Designing a nanobody against Flavobacterium peptidase M23

The starting design is a 114-residue nanobody modelled against a mostly helical patch of peptidase M23 from Flavobacterium.

Target sequence, possibly one domain of the protein: MKKSILLSAVALCFSLSFSSCKNNEEKLKDAQKDMIQAQKKLIKAESESMREYDNFRMKISKKITDNELAIADLKIKAIDGTMSQKQKFNAQVEKLEIKNMELKQTLDAYGTYNADTWDAFKKDIDARTAALEKDFEAINRK

Starting design: QVQLVETGGGLVQPGGSLRLSCTASGFTFSSKQMTWYRQAPGKQRELVAVILPDPRIKNYTDSVRGRFTISRDNTKNMVYLQMNSLKPEDTAVYYCNVYNNDSWGQGTQVTVSS

Computed backbone of the complex, before any changes:
């Protein structure tokens, strides 16, 4: 709130009755308080959302790295077997690798926190991560 | 059924430019992430660029960053790849796809050779 508005309210108090002047000044001070309190609540909510975003990003980045290691192990396993079995297995491993690389690039593309898109983005990434986890379970089933 | 048609490939000299186009159908294009991939002979298919439903949110693999630009037109169901400063290493068949689709288009051949 501008200082000139506050000074104008004080100046108006001098031109009015004493009790009317106090009421106007009190209303202005209350409005300033409400505005400051609303600003503090907004800043706190934004800070909490950014912390949630950072934690989520760290969690997904770890899963991406764990998947990269699992893919490396699967590529070693793909050395054994018949030609037909090797070809089918290699295709499945390539599919996992492409999905994991796409997840990584999508996470990186999102960049900084955006309140308008965050809920939809998180839901999408959680769904992709869960689906990819099931794909790893399926390829490891014997 | 998802259908993807890639066009715009060709033969170009090193340092040249090409613009690839992808026409997509059979899904709600404007709500889906689109991705360009490429596959060089004897290599695995690799990711080149991604673009989210918000076309300002995009990313590239390191080898093309600063040279390639992905964009999309949600009214035409098209995604584009502007390729500048092309190198022989960029020689590949280029494919577009929507996330989690196992079917591929025919792709478009890009050949960078002197």

Residues are numbered sequentially along each chain, not by an antibody scheme. All structures and binding outcomes here come from computation, not from measurement.

The binder's T35 (CDR1) and Y37 (framework) hydrogen-bond to target E102, and its Q33 (CDR1) to target T106 and R128. Framework L47 and the CDR2 residues V50, L52, I57 and N59 together cover target E102, Q105, T106, A109 and F121. In CDR3, Y99 rests against target E102 and R128, N100 hydrogen-bonds to target K99, and D102 forms a salt bridge with target K95. This is the initial working design.

Design 1. Does V50S/I57V sacrifice binding strength? Result: Yes, predicted strength falls sharply. In CDR2, V50 lies against target Q105 and I57 against target A109, but the variant cannot be placed reliably. Both edits remove nonpolar surface, which may matter, though neither can be blamed alone. The working design is unchanged.

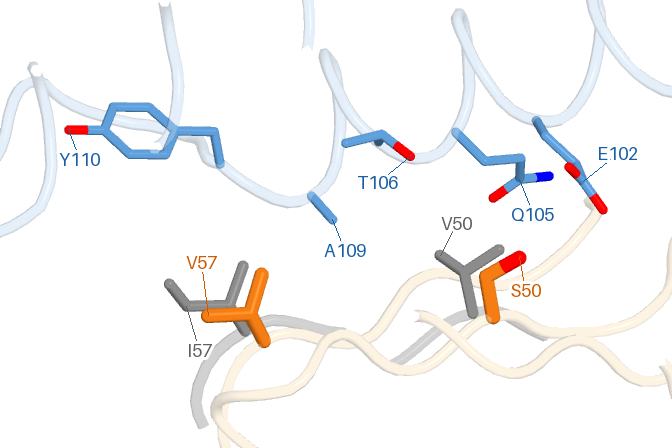
V50S/I57V near target Q105 and A109, with old side chains gray, new ones orange and target residues blue. Throughout, dashed lines are the polar contacts of just the one model drawn; the text counts only contacts that most of the models share.

Design 2. Is I57W worth synthesizing if the goal is tighter binding? Result: Likely yes, as predicted binding improves. This CDR2 position trades contact with target A109 for packing against target Y110 and T117, while binder L52 exchanges target F121 for A109. The larger ring plausibly reaches surface that isoleucine cannot. I57W joins the working design.

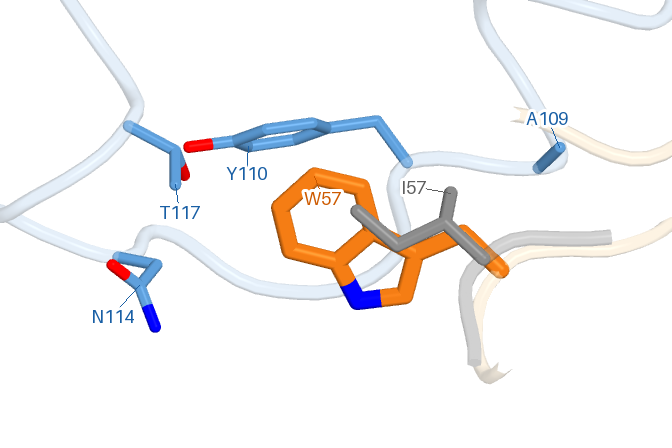
I57W beside target A109, Y110, N114 and T117.

Design 3. Would W57R disrupt binding? Result: Yes, modelled binding is severely disrupted. Tryptophan lies against target Y110 and T117, whereas arginine leaves the binder without a dependable pose. A long, positively charged side chain may suit this patch poorly. W57 stays.

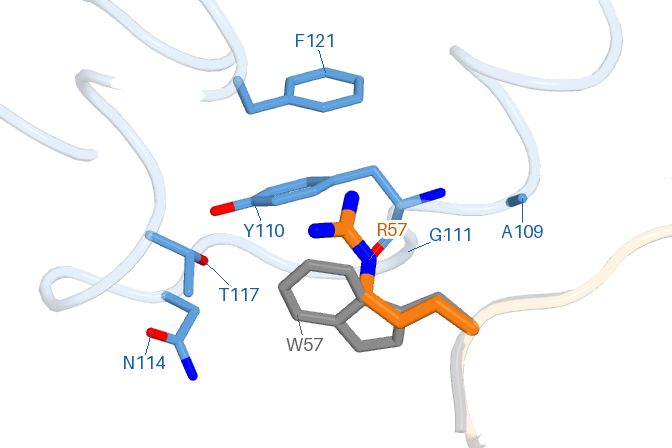
W57R laid onto the earlier pose, near target Y110, T117 and F121.

Design 4. After L52R, does binding go down? Result: Yes, it is predicted to drop steeply. L52 in CDR2 contacts target A109, and no convincing complex emerges with arginine. Burying a charge on this largely nonpolar surface is probably costly. L52 stays.

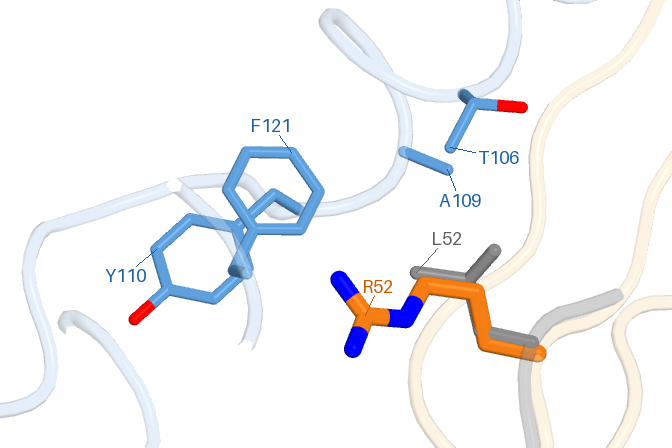
L52R laid onto the earlier pose, near target T106, A109, Y110 and F121.

Design 5. Does N59K raise, lower or preserve binding? Result: It greatly lowers computed binding. N59 in CDR2 hydrogen-bonds to target Q105 and rests on target A109, while the variant's placement is uncertain. The longer, charged lysine probably cannot reproduce the short amide's fit. The edit is dropped.

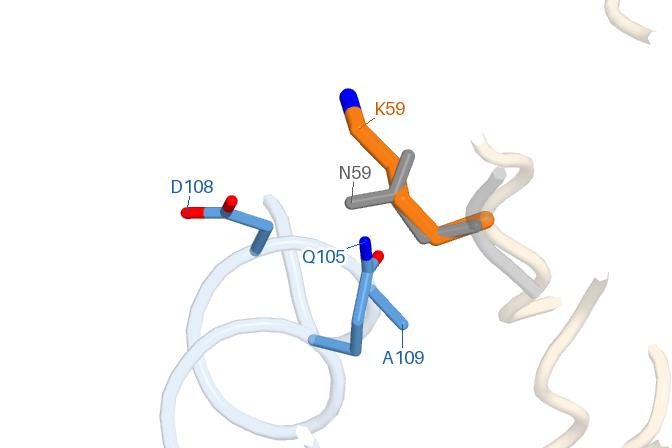
N59K beside target Q105, D108 and A109.

Design 6. Does D102Y sacrifice binding strength? Result: Yes, predicted strength is lower. The CDR3 aspartate's salt bridge with target K95 gives way to tyrosine packing against target K95 and K99. A ring lying along these lysines apparently does not repay the lost charge pairing. D102 stays.

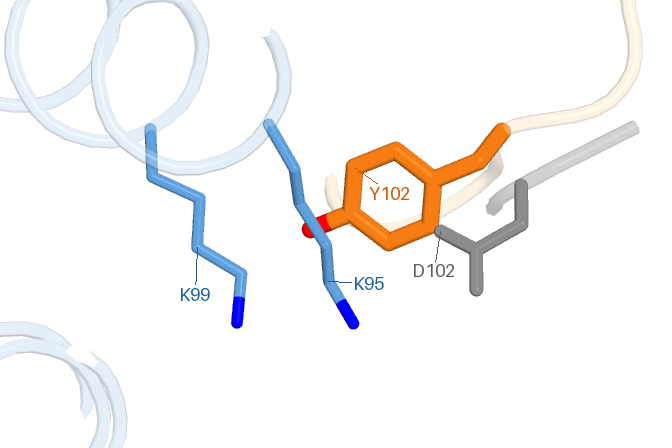
D102Y beside target K95 and K99.

Design 7. Is N100F worth making for tighter binding? Result: Likely yes, since binding is expected to improve. In the working design, this CDR3 asparagine only grazes target K99, and phenylalanine finds no consistent contact. Elsewhere, binder T35 gains packing against target E102, and binder L52 returns from target A109 to F121. The benefit may be indirect, as the new side chain's own contacts do not explain it. N100F is carried forward with I57W.

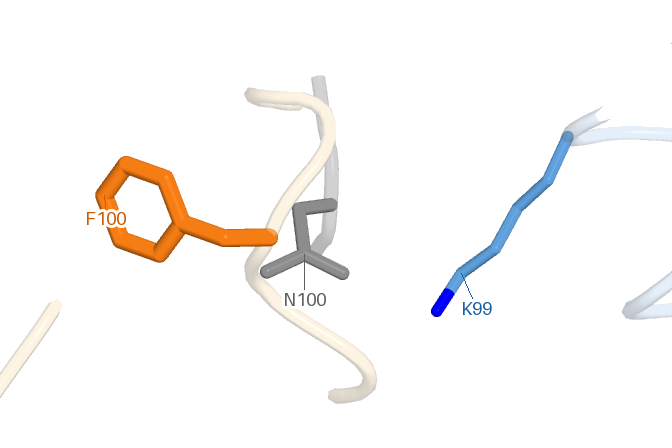
N100F beside target K99.

Design 8. Would K58L disrupt binding? Result: Yes, modelled binding weakens. Both side chains at this CDR2 position merely brush target A109, so local contacts offer no explanation. Binder T35 loses its packing against target E102, which may contribute. K58 stays.

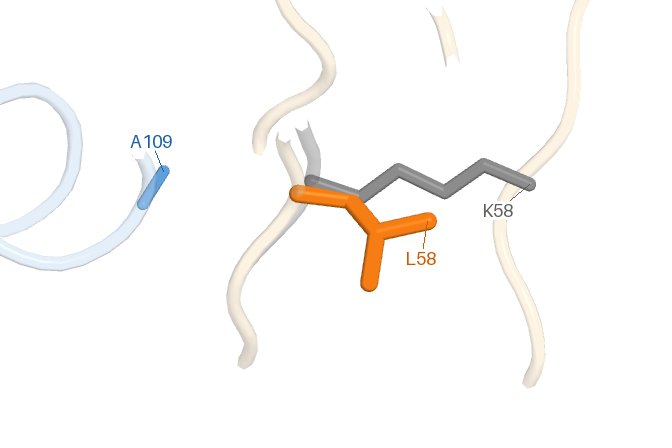
K58L beside target A109.

Design 9. After L52F/Y99H, does binding go down? Result: Yes, predicted binding falls a long way. L52 in CDR2 nestles among target T106, Y110 and F121, and Y99 in CDR3 leans on target R128. The variant has no reliable pose. Phenylalanine may crowd its site, or histidine may cover the arginine less well, but the effects cannot be separated. Neither edit is kept.

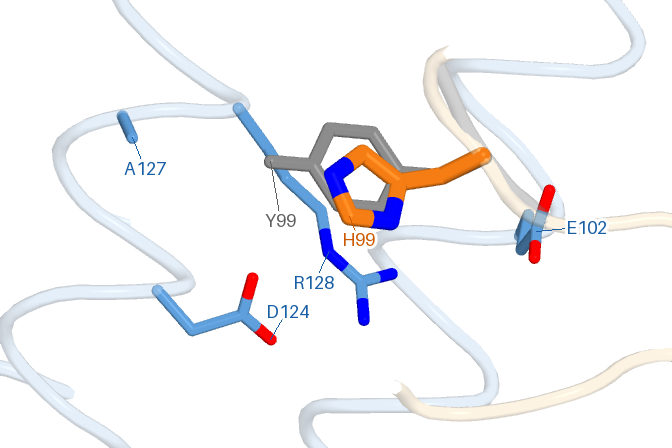
Y99H laid onto the earlier pose, near target E102, D124, A127 and R128.

Design 10. Does D102Q raise, lower or preserve binding? Result: It lowers computed binding sharply. Binder D102 now forms salt bridges with target K95 and K99, whereas glutamine only skims K99. Binder Y99 gains a hydrogen bond to target D124, but binder Y37 loses contact with target I98. A neutral polar group seems a poor substitute for the negative charge. D102 stays.

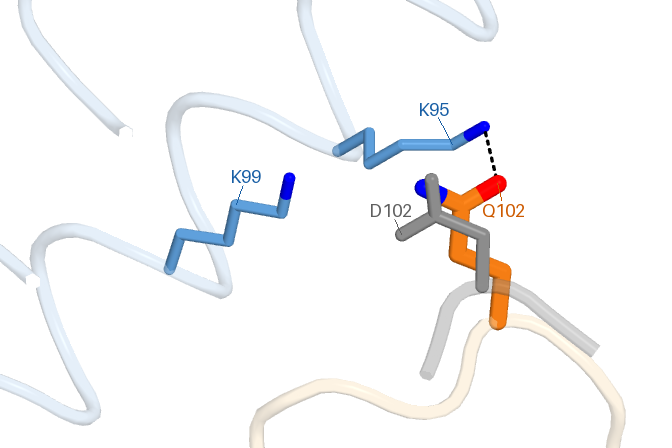
D102Q beside target K95 and K99.

Design 11. Does D102G sacrifice binding strength? Result: Yes, the predicted loss is large. Glycine gives up the salt bridges with target K95 and K99 and makes no lasting contact, although binder L52 picks up target A109. Together with the tyrosine and glutamine variants, this suggests that the charge matters. The edit is dropped.

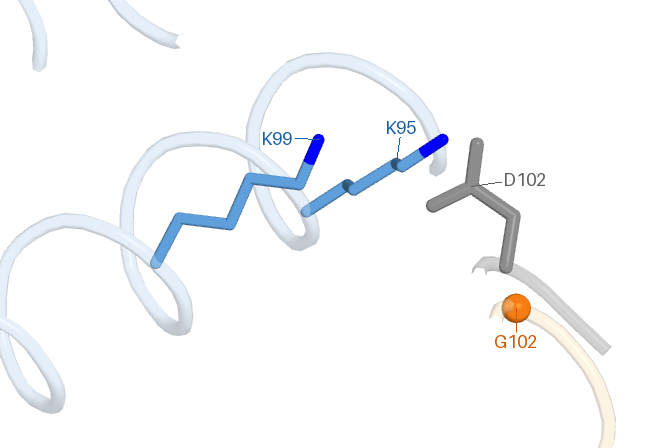
D102G beside target K95 and K99.

Design 12. Is R56D worth synthesizing for tighter binding? Result: No, it is expected to bind far worse. R56 in CDR2 has only glancing contact with target N114, yet the variant cannot be positioned with confidence. So faint a contact does not explain the loss, though reversing the charge might disturb the loop or its electrostatics. R56 stays.

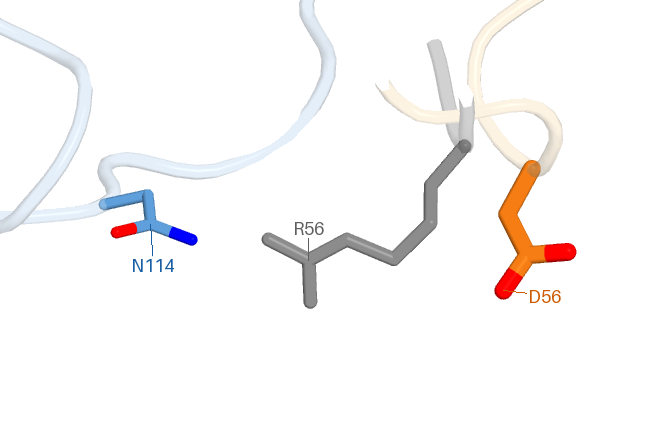
R56D beside target N114.

Design 13. Would Q33Y disrupt binding? Result: Yes, severe disruption is predicted. Q33 in CDR1 hydrogen-bonds to target E102, T106 and R128, and no trustworthy pose remains with tyrosine. A bulky, rigid ring probably cannot fit this polar network. Q33 stays.

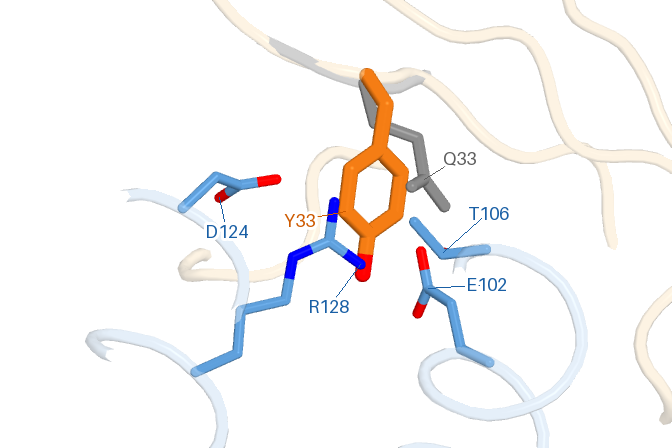
Q33Y laid onto the earlier pose, near target E102, T106, D124 and R128.

Design 14. After R56K/W57Q, does binding go down? Result: No, predicted binding goes up instead. In CDR2, K56 keeps the positive charge but loses arginine's faint contact with target N114. W57 lies against target Y110 and N114, while Q57 retains the Y110 packing and hydrogen-bonds to that residue's backbone. Binder F100 now settles against target K95 and I98, and binder L52 trades target T106 for A109. The new hydrogen bond may help, but neither edit is tested alone. Both join the working design.

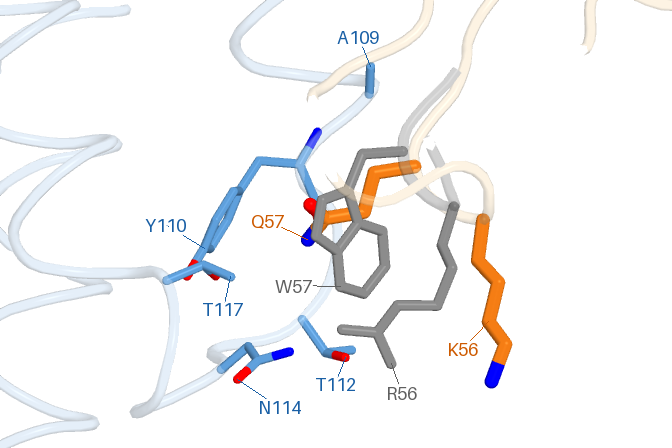
R56K/W57Q near target A109, Y110, N114 and T117.

Design 15. Does T35D raise, lower or preserve binding? Result: It greatly lowers modelled binding. T35 in CDR1 hydrogen-bonds to and rests against target E102, whereas aspartate holds no stable contact. The binder shifts, its Q33 and Y37 lose their hydrogen bonds to target E102, and its F100 leaves target K95. Repulsion between the acidic side chains is a likely cause. T35 stays.

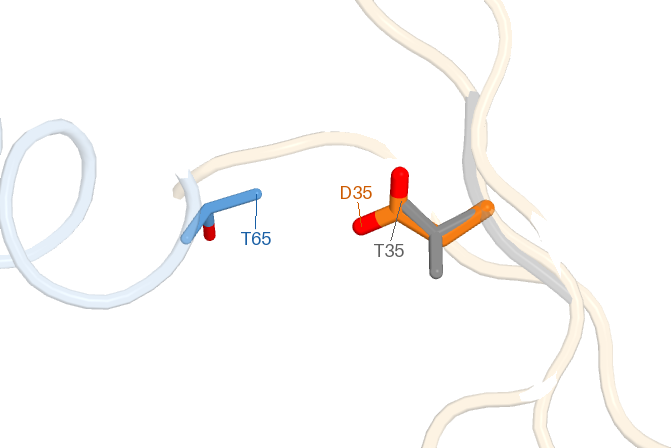
T35D with the old binder laid onto the new pose, showing target T65.

The best design overall is design 14, which differs from the start by R56K/I57Q/N100F. It is predicted to bind far better than the starting design, and its interface is modelled with confidence.

Final design: QVQLVETGGGLVQPGGSLRLSCTASGFTFSSKQMTWYRQAPGKQRELVAVILPDPKQKNYTDSVRGRFTISRDNTKNMVYLQMNSLKPEDTAVYYCNVYFNDSWGQGTQVTVSS

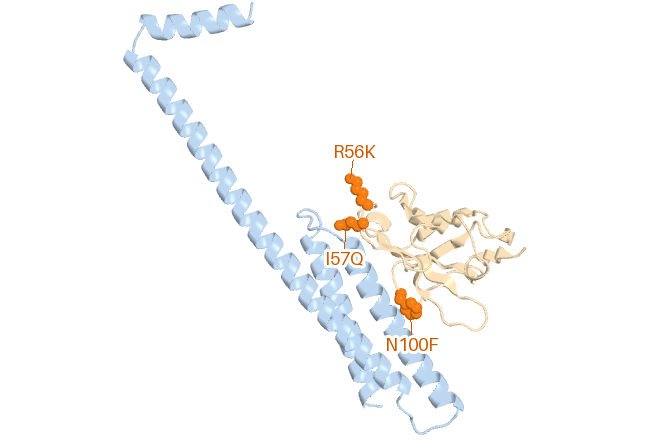
The whole final complex, with the target pale blue, the binder pale orange and the R56K/I57Q/N100F side chains as orange spheres.

What does this target want from a binder? The predictions favor neutral hydrogen-bonding side chains around target E102, supplied by binder Q33, T35 and Y37, and an acid at binder position 102 facing target K95 and K99. In CDR2 they favor leucine at 52 against target A109, Y110 and F121, and asparagine at 59 beside target Q105. Binder position 57 does best with an uncharged side chain that reaches target Y110: tryptophan or, better still when paired with K56, glutamine. Phenylalanine is preferred over asparagine at binder position 100, where it ends up against target K95, I98 and K99.

On the binder, the predictions argue against positive charge at 52, 57 or 59, an acid at 35 or 56, a bulky ring at 33, leucine in place of K58, and loss of the charge at 102. V50S/I57V and L52F/Y99H are disfavored as pairs, with the share of each edit unknown.